A tyrosine on a strand of the target, a DUF3024 domain-containing protein, lay at the centre of the site, where all three binding loops (CDRs) of a nanobody met it.

Target sequence: MKDDEIIMRIETFDAANGGGVGWYEDKGAYHLYLLETEAPIARLKPVGTRDDVRLGYWSHRRQWEDIDDMGGCVLPLDQALDHIAENSIFWTWT

Starting binder sequence: EVQLVESGGGLVQPGGSLRLSCAASGFTFSRYVMSWVRQAPGKGLEWIGRIYPKLKTSYNPSLQSLVTISRDNSKNTLYLQMNSLRAEDTATYYCARDYGSPPGYFDYWGQGTTVTVSS

Predicted complex (target, then binder):
């Protein structure tokens, strides 16, 4: 998946969910944060050449952790974005 | 190879204004958080502020009224506007790539540009 495509899909997701989410890159990973407060929301790390990302949240241990405690969650981007929208763990710091 | 090159420093009178530039190359500038940091002679590093790809800015509260950070992603250039300069603003000013999760770590730095505020 091309970097411009993932940015476009993140921005489409934000618009569909009321806006206010920003992004930045850190060495191939895309970080989502709340524009108003800079609070961390999610980390999306593309894996492979398809639509798959490793989805992470900012934990109480002050580190990025994969959503699946047993080894991480690698899933299609749209499903990762659905998880972000639906699961309160991504909004703990907002 | 990541390069950051600051310019626009010099001698300025108290109460004056100055705009610094930072030319970036060797990475996709438009996708990274960028920061300005300064170091007065004989002092430690002082973070000035950061700017995100979507132009959100965050500033050191002690400097917030004196500075404005902007960027032109099409020119790979970061800017620092400083107003109402005083002698204590004399320092070497650095642009830095602000990385990490969350931001607040600087992996690449420029050489710096020196600003001297003197009557």
């Amino acid at each position: 998946m091309k970097d411009d495509e993932i940015i476009m899909r993140i921005e489409t997701f934000d618009a569909a969910n009321g806006g206010g989410v920003g992004w930045y890159e850190d060495k191939g990973a895309y970080h989502l944060y709340l524009l108003e407060t800079e609070a961390p929301i999610a980390r999306l790390k593309p894996v492979g050449t398809r639509d798959d990302v490793r989805l992470g949240y900012w934990s109480h241990r002050r580190q990025w952790e994969d959503i699946d405690d047993m080894g991480g969650c690698v899933l299609p981007l749209d499903q990762a974005l659905d998880h972000i929208a639906e699961n309160s763990i991504f909004w703990t710091w907002t | 190879e990541v390069q950051l090159v600051e310019s626009g420093g010099g001698l300025v009178q108290p109460g004056g204004s100055l705009r610094l530039s930072c030319a970036a190359s060797g990475f996709t500038f438009s996708r990274y958080v960028m920061s300005w940091v300064r170091q007065a002679p004989g002092k430690g590093l002082e973070w000035i502020g950061r700017i995100y790809p979507k132009l959100k800015t965050s500033y050191n509260p002690s400097l917030q009224s004196l500075v404005t950070i902007s960027r032109d992603n099409s020119k790979n250039t970061l800017y620092l506007q400083m107003n109402s300069l005083r002698a204590e603003d004399t320092a070497t000013y650095y642009c830095a790539r602000d990385y990490g999760s969350p931001p607040g770590y600087f992996d690449y730095w420029g050489q710096g540009t020196t600003v001297t505020v003197s009557s």

Nothing was measured in the laboratory: every structure and effect came from computational prediction. Numbering is sequential along each chain and follows no antibody scheme. Each mutation was made in, and compared with, the parent sequence, meaning the best design up to that round.

## Round 1: Ser101

Tyrosine in place of Ser101 in the binder's CDR3 was expected to raise affinity greatly, and was carried forward. Serine had hydrogen-bonded to target His31 and Trp64. Tyrosine instead lay against target Pro40 and Trp58 and made a backbone hydrogen bond to Tyr24. Its ring probably suited this nonpolar patch, although neighbouring contacts also shifted.

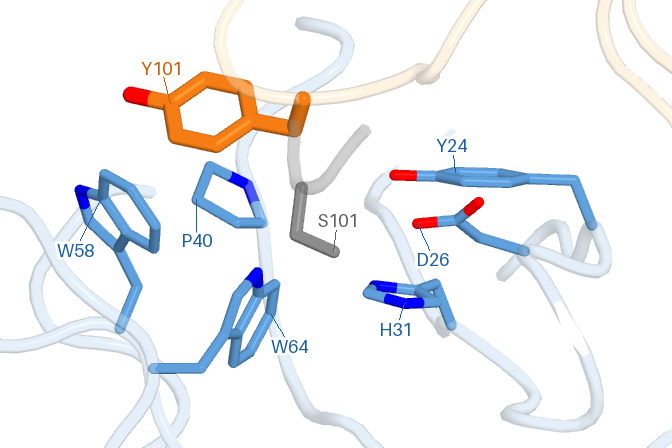
Tyrosine (orange) in place of binder Ser101 (gray), with target Tyr24, His31, Pro40, Trp58 and Trp64 (blue). Each close-up shows one of several predicted models, with close polar atoms joined by dashes; the text counts only contacts that most of the models share.

## Round 2: Tyr32

With leucine in place of Tyr32 in CDR1, the binder was predicted to fall far behind the parent sequence. Tyrosine had rested on target Glu25, hydrogen-bonding to it and to the Lys27 backbone. Leucine, lacking both ring and hydroxyl, only grazed Glu25. The salt bridge from binder Asp107 to target Lys27 also disappeared.

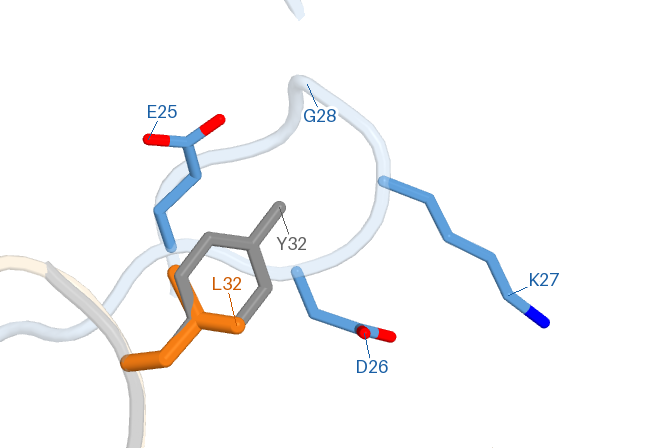
Leucine in place of binder Tyr32, with target Glu25 and Lys27.

## Round 3: Lys56

Asparagine in place of Lys56 in CDR2 brought a gain in predicted affinity and was kept. Lysine had touched target Leu35 and Glu38 and hydrogen-bonded to the Leu35 backbone. Asparagine bonded to target Tyr33 instead, suggesting that a short amide fitted this spot better.

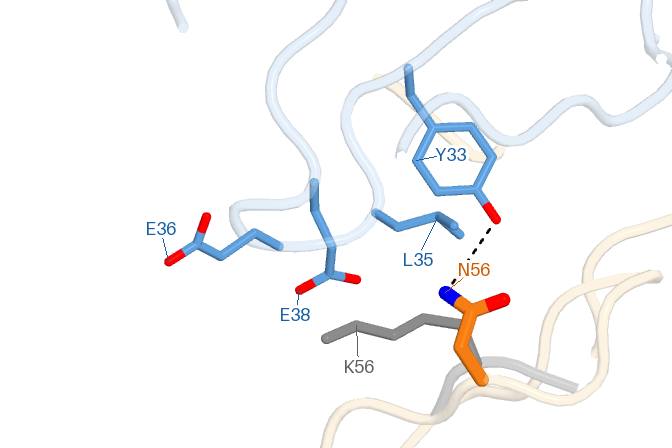
Asparagine in place of binder Lys56, with target Tyr33, Leu35 and Glu38.

## Round 4: Gly100

With phenylalanine in place of Gly100 in CDR3, engagement with the target was predicted to fade. Glycine had hardly reached target Tyr24, whereas the ring pressed against both Tyr24 and Glu38. However, binder Tyr101 lost its backbone hydrogen bond to Tyr24, which may have outweighed the added packing.

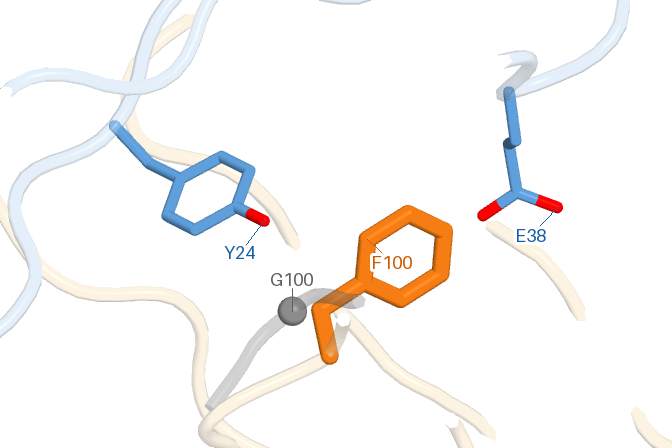
Phenylalanine in place of binder Gly100, with target Tyr24 and Glu38.

## Round 5: Val33

In the variant with leucine in place of Val33 in CDR1, the modelled interaction was weakened. Both side chains sat against target Tyr24, so the contacts did not explain the difference. The space may have favored the more compact valine.

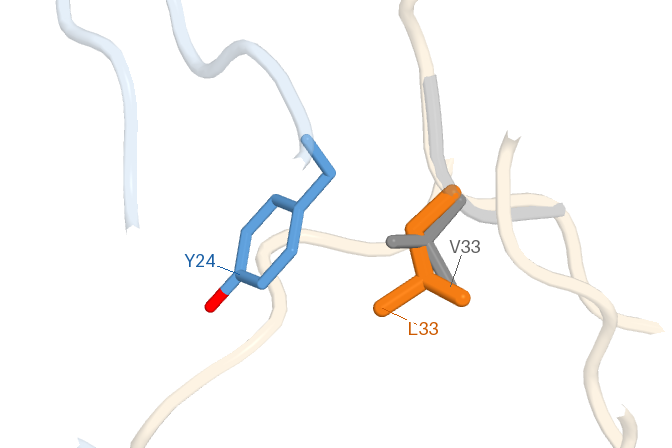
Leucine in place of binder Val33, with target Tyr24.

## Round 6: Pro53

Following the introduction of isoleucine in place of Pro53 in CDR2, the complex was computed to be far less stable. Proline had nestled against target Trp23 and Tyr24, but the variant could not be placed reliably. Proline's ring may have both shaped the loop and fitted these aromatic residues.

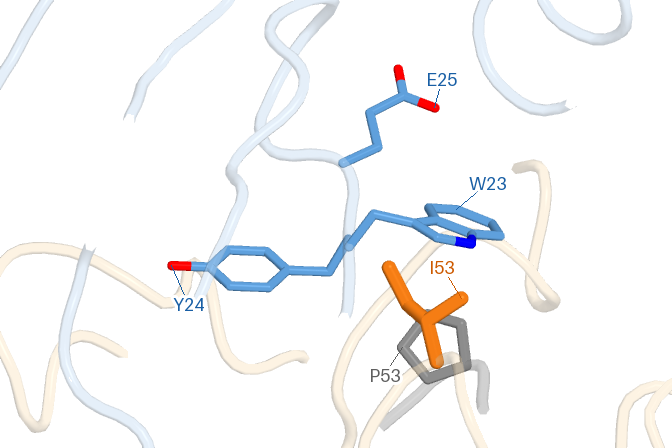
Isoleucine in place of binder Pro53, superimposed on the earlier design's pose, with target Trp23 and Tyr24.

## Round 7: Tyr101

Lysine in place of Tyr101 in CDR3 was expected to lower affinity. The packing on target Pro40 and Trp58 and the backbone bond to Tyr24 gave way to glancing contacts with Asp26, His31, Trp58 and Trp64. Binder Pro103 regained contact with target Tyr24, but a flexible, charged chain seemed a poor substitute for the ring.

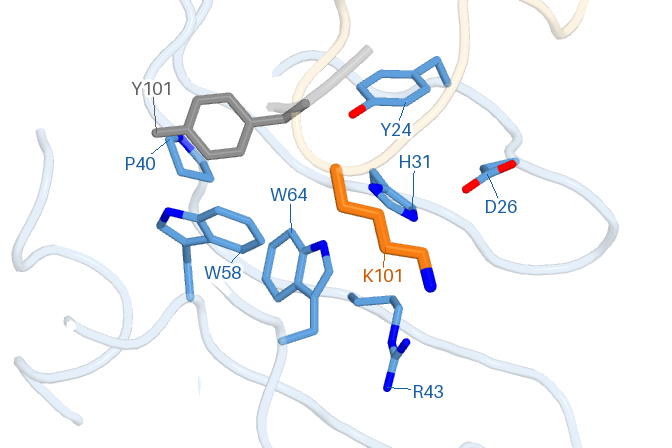
Lysine in place of binder Tyr101, with target Tyr24, Asp26, Pro40 and Trp58.

## Round 8: Lys54

With isoleucine in place of Lys54 in CDR2, the binder was predicted to underperform the parent sequence by a wide margin. Lysine had lain against target Trp23 and, in the starting design, had paired with Glu11. The variant's binding geometry was uncertain, leaving open whether lost charge, shorter reach or branching mattered.

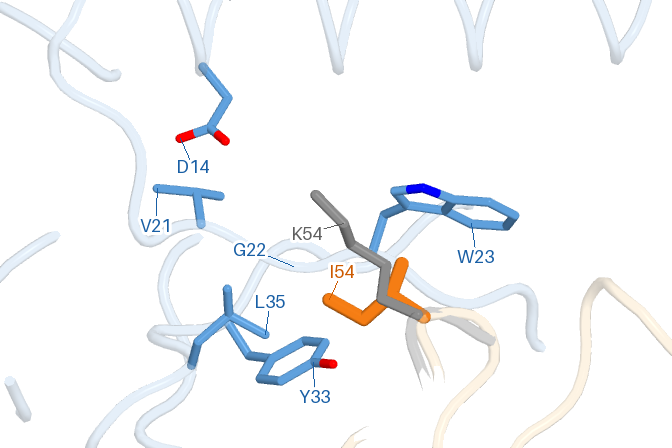
Isoleucine in place of binder Lys54, overlaid on the earlier design's pose, with target Asp14, Val21 and Trp23.

## Round 9: Arg31

As a result of lysine in place of Arg31 in CDR1, predicted affinity fell. Lysine preserved the packing on target Asp3, Ile7, Trp23 and Glu25, and the backbone bond to Glu25. Yet it formed a salt bridge only with Asp3, whereas arginine had also reached Asp4 and Glu25. Arginine's broad guanidinium group probably spanned this acidic cluster better.

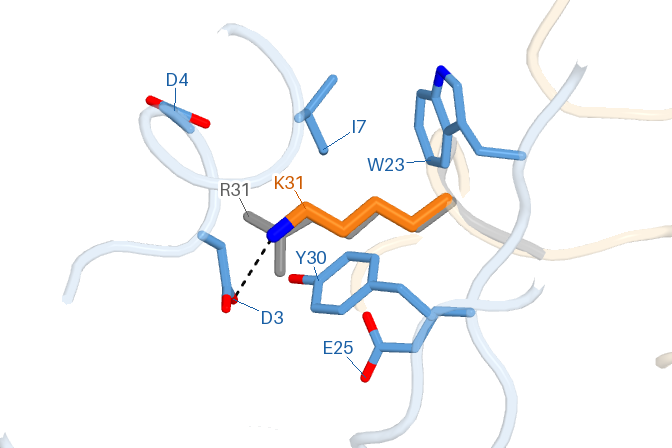
Lysine in place of binder Arg31, with target Asp3, Asp4 and Glu25.

## Round 10: Tyr101

With alanine in place of Tyr101 in CDR3, engagement was expected to diminish. Alanine only brushed target Tyr24, losing the backbone bond there and the packing on Pro40 and Trp58, presumably because a methyl group was too small. Closer contact between binder Tyr99 and target Lys27 did not compensate.

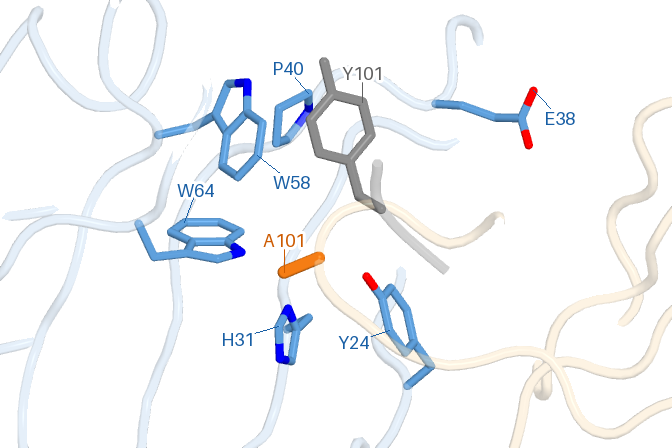
Alanine in place of binder Tyr101, with target Tyr24, Pro40 and Trp58.

## Round 11: Tyr99

In the variant with aspartate in place of Tyr99 in CDR3, the modelled interaction was preserved. Tyrosine had only skimmed target Tyr24, Asp26 and Lys27, and aspartate put a like charge near Asp26. Binder Tyr101 lost its packing on target Pro40 and Trp58, while binder Pro102 picked up Pro40. These contacts did not readily explain the even result, and the mutation was not kept.

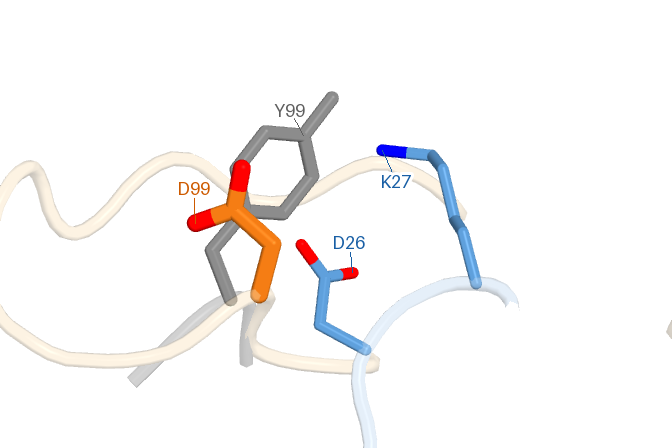
Aspartate in place of binder Tyr99, with target Asp26 and Lys27.

## Round 12: Tyr99

With phenylalanine in place of binder Tyr99, the complex was computed to be about equally stable, and the parent sequence stood. Both rings made only marginal contact with target Tyr24, Asp26 and Lys27, so the hydroxyl appeared dispensable.

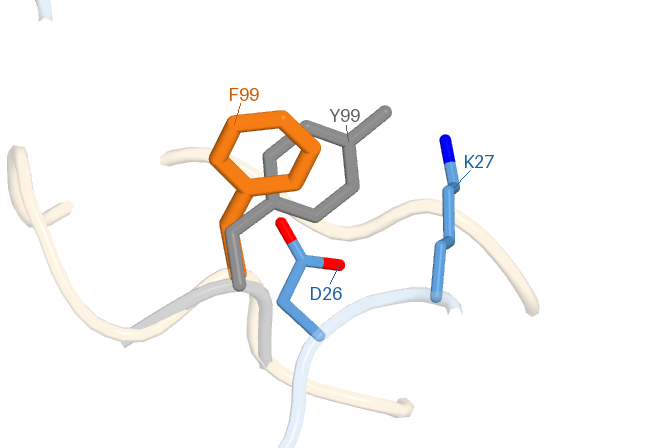
Phenylalanine in place of binder Tyr99, with target Asp26 and Lys27.

## Round 13: Val33

Tryptophan in place of Val33 in CDR1 was expected to lower affinity sharply. Valine had rested on target Tyr24, but no dependable arrangement emerged for the variant. Together with the leucine result, this suggested a tight space where the penalty grew with bulk.

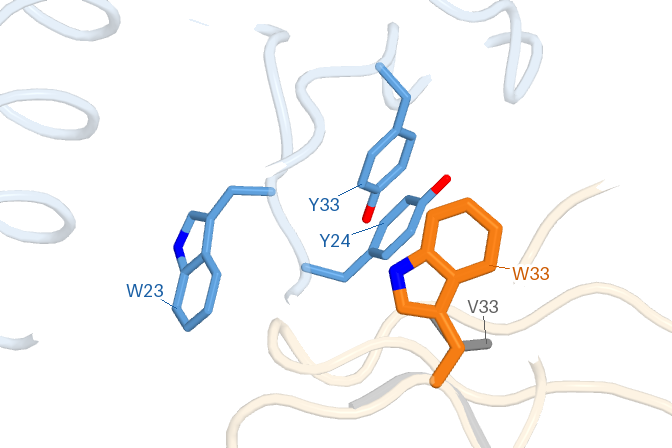
Tryptophan in place of binder Val33, superimposed on the earlier design's pose, with target Trp23, Tyr24 and Tyr33.

## Round 14: Tyr101

With glycine in place of Tyr101 in CDR3, the binder was predicted to trail the parent sequence. The contacts with target Pro40, Trp58 and Tyr24 shrank to a light touch on Tyr24, and binder Pro102 also came away from Trp58. Like serine, lysine and alanine, glycine pointed to the value of a ring here.

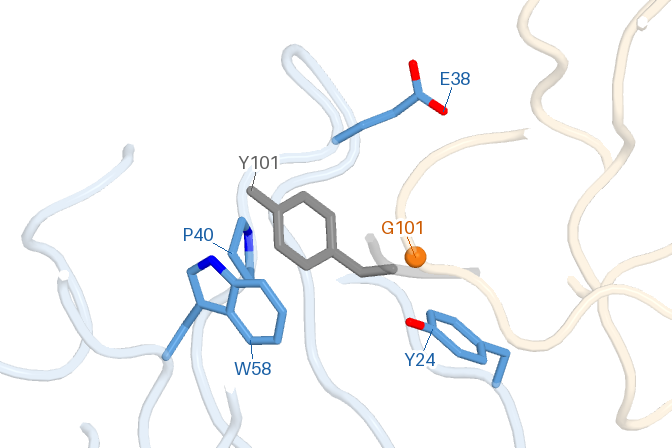
Glycine in place of binder Tyr101, with target Tyr24, Pro40 and Trp58.

## Round 15: Pro53

Aspartate in place of Pro53 in CDR2 caused a large loss of predicted affinity. The variant's position on the target was too uncertain to assign contacts. A carboxylate would be ill suited to proline's seat against target Trp23 and Tyr24, but nonpolar isoleucine had also fared badly, implying that proline's shape mattered.

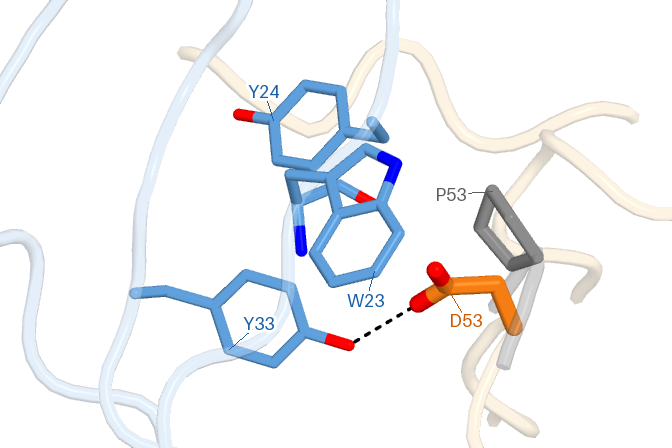
Aspartate in place of binder Pro53, with target Trp23, Tyr24 and Tyr33.

## Round 16: Asn56

With valine in place of Asn56 in CDR2, engagement was predicted to weaken. Valine's side chain could not hydrogen-bond to target Tyr33 and scarcely met it or Leu35. Binder Lys54 also lost its packing on target Trp23. Asparagine and lysine had each supplied a hydrogen bond, so a polar group was probably useful here.

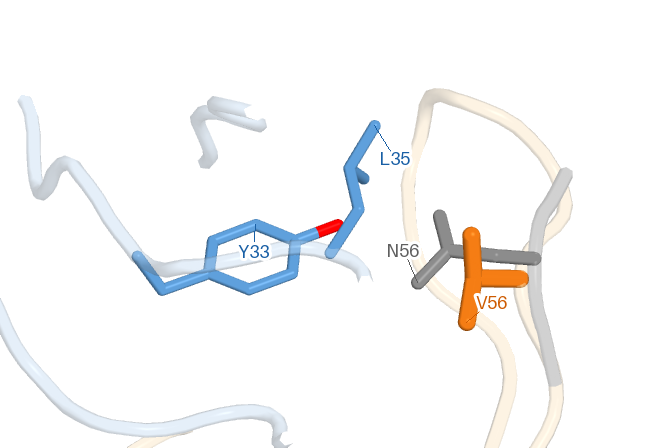
Valine in place of binder Asn56, with target Tyr33 and Leu35.

## Round 17: Tyr99

In the variant with serine in place of Tyr99 in CDR3, the modelled interaction was strengthened, and the mutation was carried forward. Like tyrosine, serine only grazed target Tyr24, Asp26 and Lys27. Target Lys27 lost its backbone hydrogen bond with binder Tyr32 and its salt bridge with binder Asp107. The contacts did not account for the gain, but suggested that these links were dispensable.

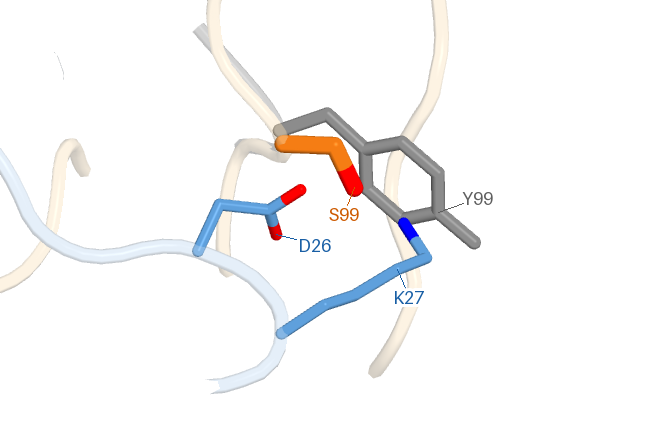
Serine in place of binder Tyr99, with target Asp26 and Lys27.

## Round 18: Gly100

Following the introduction of isoleucine in place of Gly100 in CDR3, the complex was computed to be less stable. Isoleucine met target Tyr24 more fully than glycine had. However, binder Tyr101 traded its backbone bond to Tyr24 for a bond to the target's Glu38 backbone, and binder Pro102 left target Trp58. As with phenylalanine, bulk here seemed to disturb the loop.

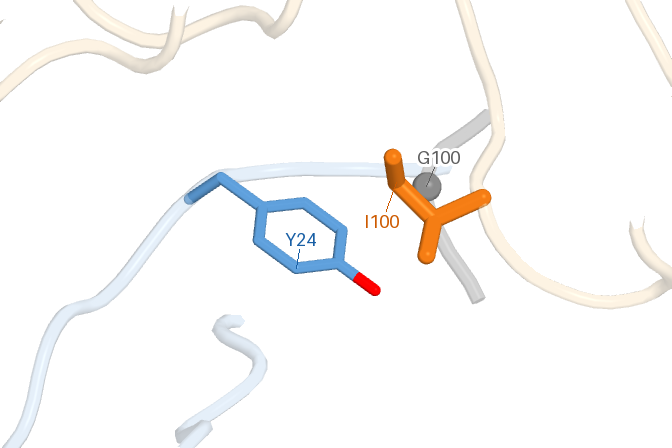
Isoleucine in place of binder Gly100, with target Tyr24.

## Best design and preferences of the site

The best design carried asparagine in place of Lys56, serine in place of Tyr99 and tyrosine in place of Ser101. It was predicted to bind far better than the starting sequence, and its interface was modelled with confidence.

Final binder sequence: EVQLVESGGGLVQPGGSLRLSCAASGFTFSRYVMSWVRQAPGKGLEWIGRIYPKLNTSYNPSLQSLVTISRDNSKNTLYLQMNSLRAEDTATYYCARDSGYPPGYFDYWGQGTTVTVSS

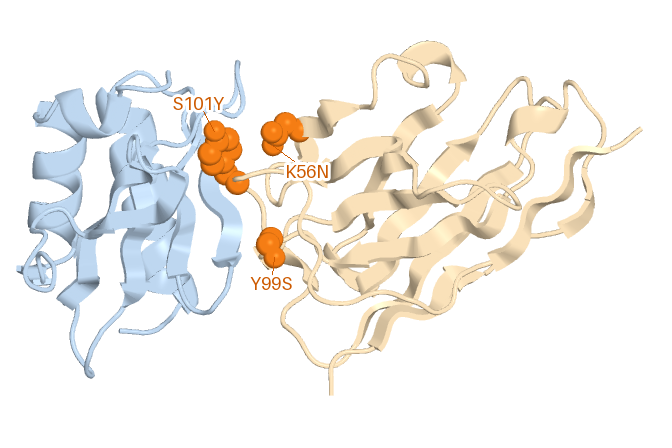
The final complex, with the target pale blue, the binder pale orange and side chains that differ from the start as orange spheres.

The predictions favored a close fit around target Trp23 and Tyr24, supplied by the binder's compact Val33, rigid Pro53 and long Lys54. They also favored arginine at binder position 31 for the target's acidic cluster, tyrosine at 32 for target Glu25, and a short amide at 56 for target Tyr33. Binder Arg50, Tyr52 and Ser58 made polar contacts with target Glu38 but were never varied.

In CDR3, the predictions favored tyrosine at 101 against target Pro40 and Trp58, preceded by glycine at 100. Position 99 was tolerant, with serine the best of those tried. They weighed against added bulk at 33 or 100, small or flexible residues at 101, aliphatic replacements at 32, 54 or 56, and giving up Pro53.